# Mutating a minibinder against a Eubacteriales anti-sigma factor antagonist

Target, the anti-sigma factor antagonist: MEFRMAERDGFTIASIEGQVRISTQNEFMEHMDTLFQTRGSQTVLLDMEKVSYMNSAGIGIIVDTFKKFRDNGGRLVLCGLIPNINRLFEVTRLNRFIQIYPSVEEALHTLKNS

Starting binder, 76 residues: MSIDKDIEILIKELEFGIEALKNGDEEEVIKIYLRIVERYDKLLEKYIDSDSFSSFLLDVFIKYVEKVEEFLAENR

Co-folded model of the target and the binder:
Amino acid sequence: MEFRMAERDGFTIASIEGQVRISTQNEFMEHMDTLFQTRGSQTVLLDMEKVSYMNSAGIGIIVDTFKKFRDNGGRLVLCGLIPNINRLFEVTRLNRFIQIYPSVEEALHTLKNS
Amino acid sequence: MSIDKDIEILIKELEFGIEALKNGDEEEVIKIYLRIVERYDKLLEKYIDSDSFSSFLLDVFIKYVEKVEEFLAENR
């Protein structure tokens, strides 16, 4: 599992590459905790374009991280979900609460103009 | 009622709903599905603001929705 952070247009872009499953979900949780500990008061764009699979534990980690950001004065938004993962957020109806953009570029465009 | 008890009750309802797919007709399956989804939506609104979370609830709910969709596709 690859994890990388970068700065663009005054926002933190966190990029994840790989799969979130039983063997990798603890590593994913550790990355999300690091992201919160270092950037938890800011708006962070989680780029999931290269995430090819996510189990429900991964979704739960995202929900917990979203709540931590919100409660700390920050905001976690999701970008670039592949169709199968986007469907998981639609089926669980979590897309009602967590902002999801088709791409980092669209998120940046929207958030800069807010 | 505590959010944890509401989660436990909904998981049991989801398990019952999955079993009902074995013997239910389409009308009965749709009625149960709509009731479960409505209860899930209400719980989710409480859940997003609480300290409680259940990945198991998400697992069971996703499984249930997939099985209902398979049932409806096969009975067309």

The site is mostly helical. It combines the target's hydrophobic I59, V63, F66, L88, V91, L94 and F97 with its basic K67, R70, R87, R93 and R96. The binder meets it with helices 2 and 3 and the loop between them.

All structures and outcomes here are computed predictions, untested by experiment. Each trial mutates the template, meaning the best design so far.

## Trial 1: I48E

The binder's I48, in helix 2, rests against the target's F66 and F97, and its backbone hydrogen-bonds to R70. In silico, I48E should sharply lower affinity. No reliable pose emerges, probably because burying a carboxylate among aromatic rings is costly.

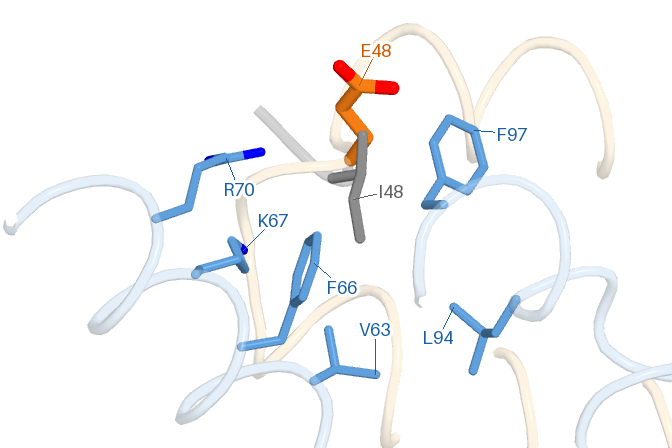
I48E overlaid on the earlier pose, with the old side chain gray, the new one orange and target residues including F66 and F97 blue. In every panel, a dashed line is a polar contact in that particular model; only those that persist from model to model count as bonds in the text.

## Trial 2: Y40P

Y40, in helix 2, lies against the target's T92 and R93 and hydrogen-bonds to the T92 backbone. The Y40P variant performs far worse than the template in the model. Its placement is uncertain; proline removes the ring and may also kink the helix.

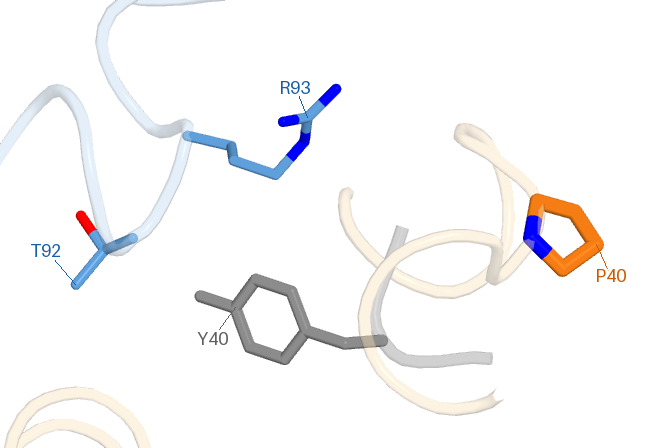
Y40P overlaid on the earlier pose, beside target T92 and R93.

## Trial 3: L58E

L58, in helix 3, contacts the target's I59 and T92. L58E is predicted to leave a poorer binder. The model finds no convincing complex, suggesting that this largely nonpolar spot resists charge.

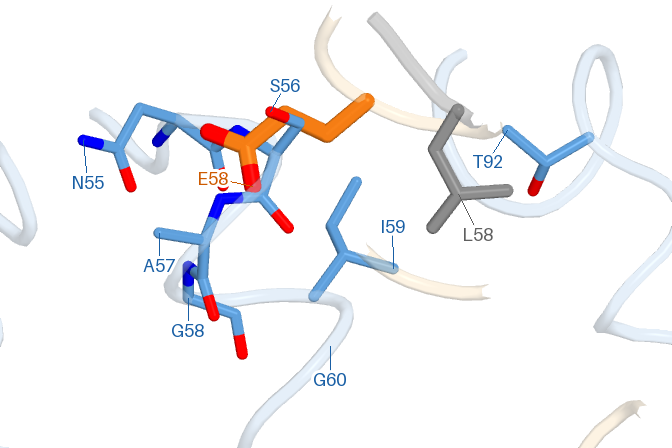
L58E overlaid on the earlier pose, near target I59 and T92.

## Trial 4: L44A and F53L

L44, in helix 2, touches the target's R93 and F97, while the loop's F53 covers its G60 and V63. With L44A and F53L, predicted binding is much weaker. There is no dependable pose. Both mutations shrink hydrophobic side chains, and either could be responsible.

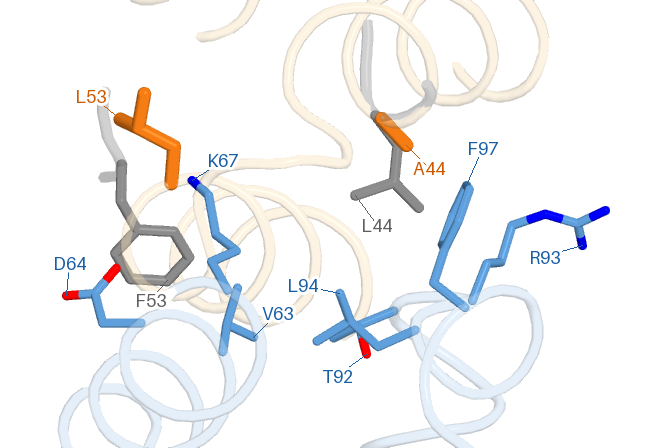
L44A and F53L overlaid on the earlier pose, with target V63, R93 and F97.

## Trial 5: Y40V

Valine now replaces the tyrosine lying on the target's T92 and R93. In silico, Y40V should greatly reduce affinity. The pose is again unresolved, so proline's backbone strain is unlikely to be the whole story at this position.

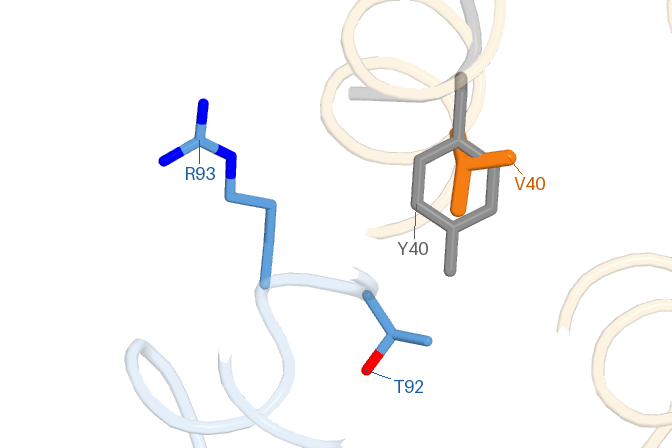
Y40V beside target T92 and R93.

## Trial 6: Y40T

Y40T puts a smaller hydroxyl-bearing residue opposite the target's T92 and R93. This variant performs far below the template in the model. It has no settled pose. Like proline and valine, threonine probably lacks tyrosine's reach and flat packing surface.

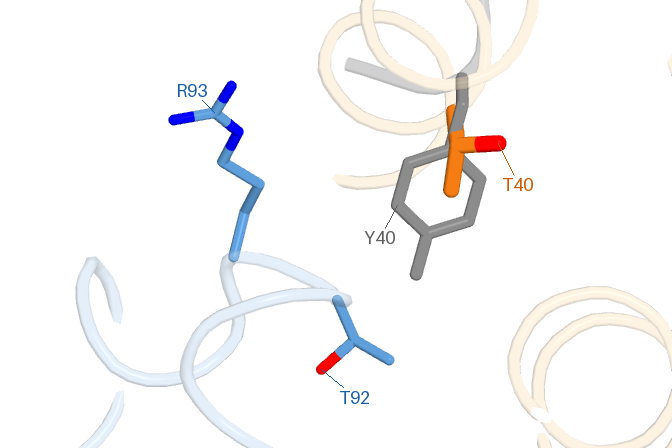
Y40T beside target T92 and R93.

## Trial 7: D41P

D41, in helix 2, forms salt bridges with the target's R93 and R96. D41P is predicted to make a much poorer binder. No trustworthy pose remains, and lost charge, helix distortion or both could be why.

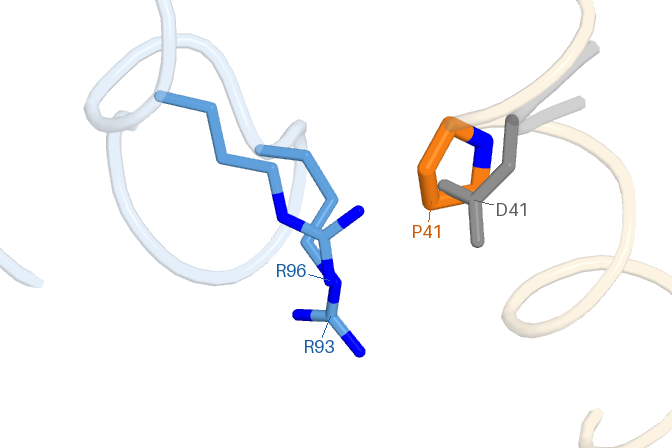
D41P with target R93 and R96.

## Trial 8: S52V

The loop's S52 has no consistent contact with the target. The S52V variant is predicted to bind more strongly and becomes the template.

Valine makes no steady contact either, but other binder residues shift. I48 gains packing on the target's V63 and K67, and F53 on its D64. Meanwhile, binder E45 loses target R96, S50 loses K67 and L58 loses I59. Valine may act indirectly by reshaping the loop.

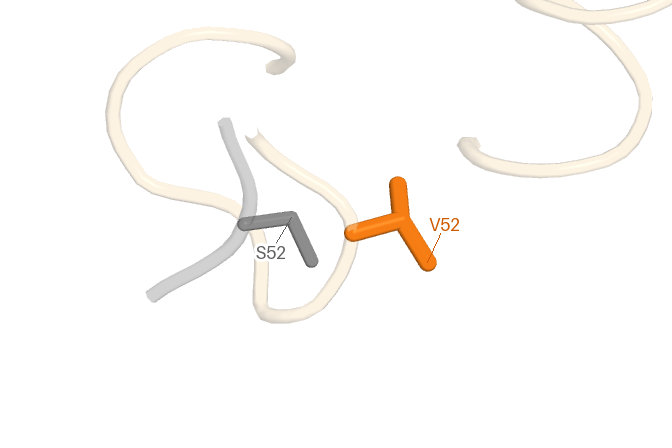
S52V, with no target residue close enough to be drawn.

## Trial 9: D59E and V65G

In helix 3, D59 touches the target's S56, and V65 its V91. In silico, D59E with V65G should lower affinity substantially. The pair gives no credible pose. Glycine removes packing and tends to destabilize helices, making it a suspect, though this trial cannot separate the mutations.

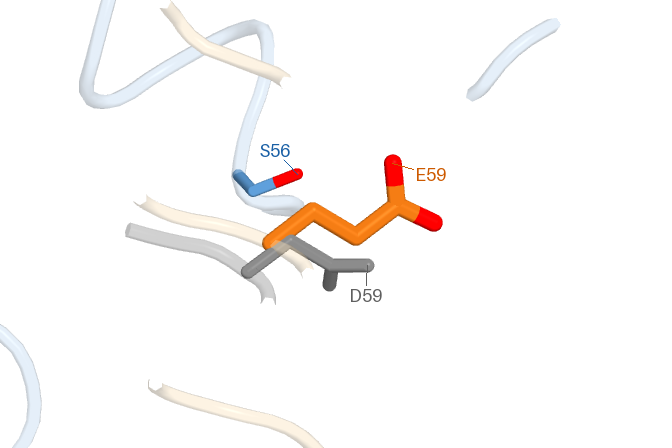
D59E near target S56.

## Trial 10: Y47L and D59E

Y47, in helix 2, has no steady target contact in this template, and D59 touches the target's S56. Combining Y47L with D59E performs far better in the model, and both carry forward.

L47's backbone hydrogen-bonds to the target's K67, while E59 only grazes S56. Binder E45 regains target R96, S50 regains K67 and I48 regains R70, although I48 lets go of V63 and K67. The helix end may seat better, but neither mutation can be credited alone. Tolerance of E59 here points to V65G as the previous trial's problem.

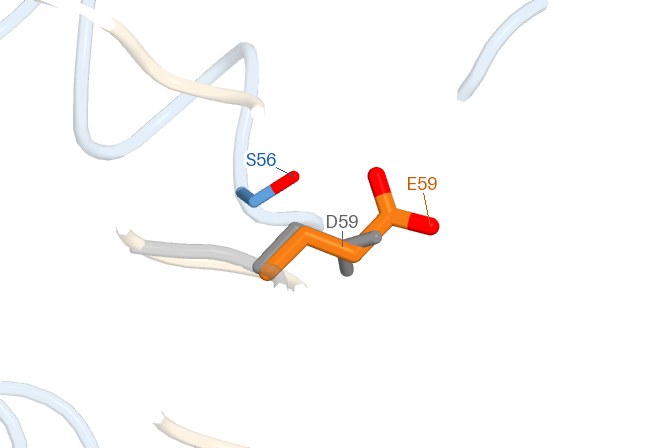
D59E near target S56.

## Trial 11: S55L

S55, in helix 3, just brushes the target's S56, A57 and G60. S55L is predicted to leave the binder far poorer. Yet leucine packs against target S56 and A57, and binder E59 gains a hydrogen bond to S56. These contacts do not explain the drop; space may be tight.

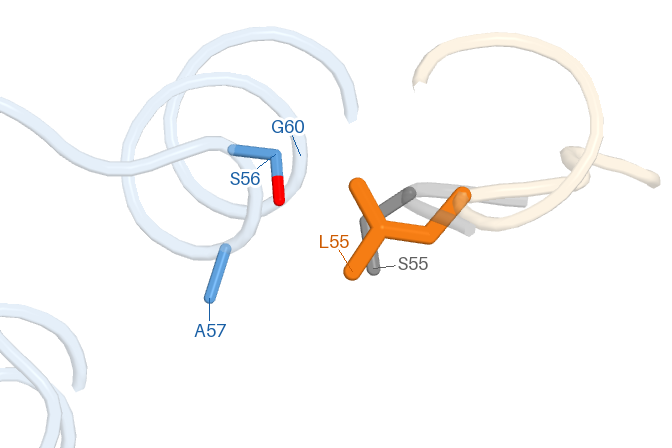
S55L with target S56, A57 and G60.

## Trial 12: I48V

I48 now touches the target's F97 and keeps its backbone bond to R70. The I48V variant is predicted to bind much less strongly. Both contacts survive, so the cause is unclear, but the shorter side chain may underfill this patch.

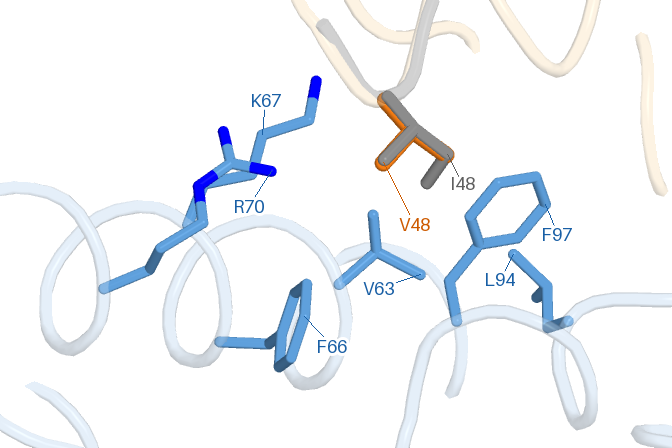
I48V facing target F66, R70 and F97.

## Trial 13: I48M

Methionine replaces the same isoleucine beside the target's F97 and R70. In silico, I48M should raise affinity, and it joins the template. M48 keeps the R70 backbone bond and reaches the target's V63, F66, K67, L94 and F97. Its long, flexible, nonpolar chain probably fills space that valine cannot, without glutamate's charge.

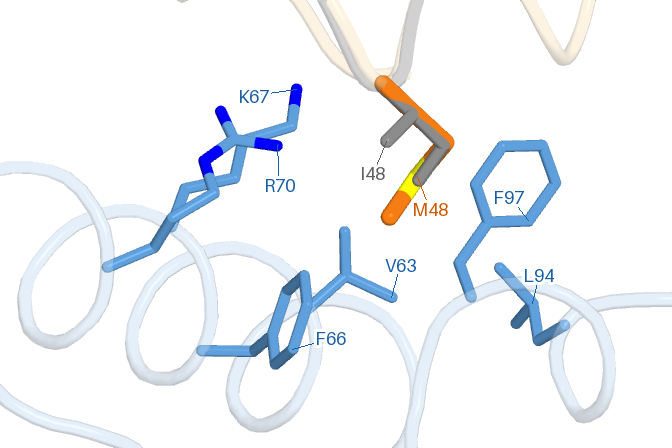
I48M among target V63, F66, K67, L94 and F97.

## Trial 14: S55W

In this template, S55 sits against the target's S56. S55W performs worse in the model. Tryptophan reaches target M29, A57, G60 and I61, while binder Y40 loses its packing on R93. As with leucine, added bulk may disturb how the binder sits.

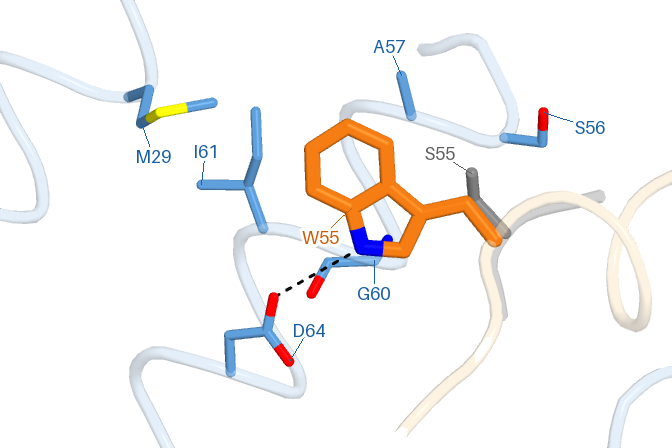
S55W near target M29, A57, G60 and I61.

## Trial 15: F61A

F61, in helix 3, rests on the target's V91. F61A is predicted to give a much poorer binder. Alanine hardly reaches V91. Binder M48 loses target L94, which L58 picks up, and F53 loses G60. The ring probably supports the surrounding packing too.

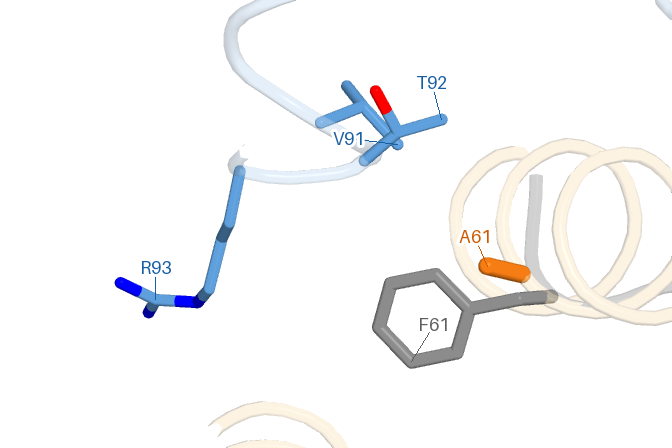
F61A beside target V91, T92 and R93.

## Trial 16: L34K and L58Y

L34, in helix 2, makes no steady target contact, while L58 touches the target's I59 and T92. With L34K and L58Y, predicted binding is about as strong as the template's, and neither is kept.

K34 also lacks steady contacts. Y58 adds the target's V63 and L94, binder F53 trades V63 for D64, and E59 engages S56. Position 58 seems to accommodate a ring, although the mutations could offset each other.

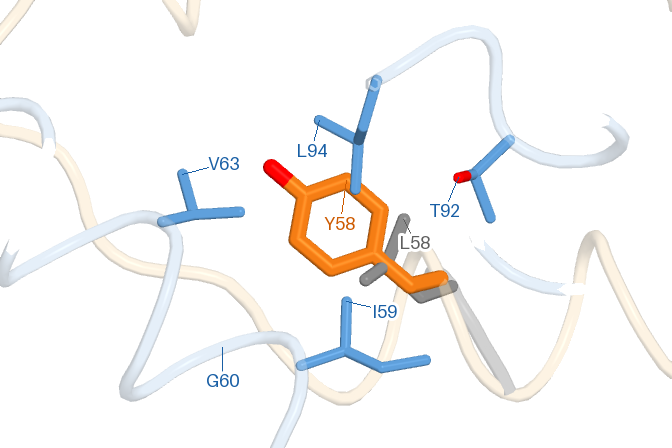
L58Y among target I59, V63, T92 and L94.

## The final design

The best design carries Y47L, I48M, S52V and D59E. It has a confidently modelled interface and is predicted to bind far better than the start.

Final sequence: MSIDKDIEILIKELEFGIEALKNGDEEEVIKIYLRIVERYDKLLEKLMDSDVFSSFLLEVFIKYVEKVEEFLAENR

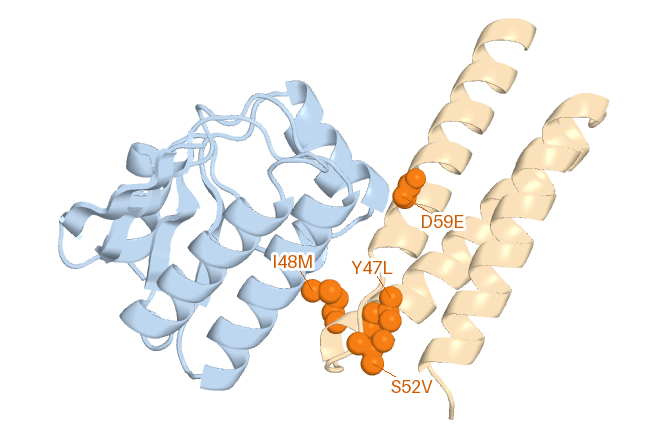
The final complex, with the target pale blue, the binder pale orange and mutated side chains as orange spheres.

## What this target wants

The predictions favor a well-filled hydrophobic center: methionine at binder position 48 against the target's F66, L94 and F97, phenylalanine at 61 on V91, and tyrosine at 40 on T92 and R93. Binder L44, F53, L58, I62 and V65 complete the packing, with less direct evidence for their individual roles.

Around the edge, the modelled interface pairs binder D41, E45 and E69 with the target's R93, R96 and R87. The binder's backbone at 47, 48, 50 and 52 holds target K67 and R70. Valine at 52 is favored, as are L47 and E59 together.

The predictions argue against glutamate at binder positions 48 and 58, smaller side chains at 40, 48 and 61, proline at 40 and 41, and bulk at 55, where serine does best despite touching less.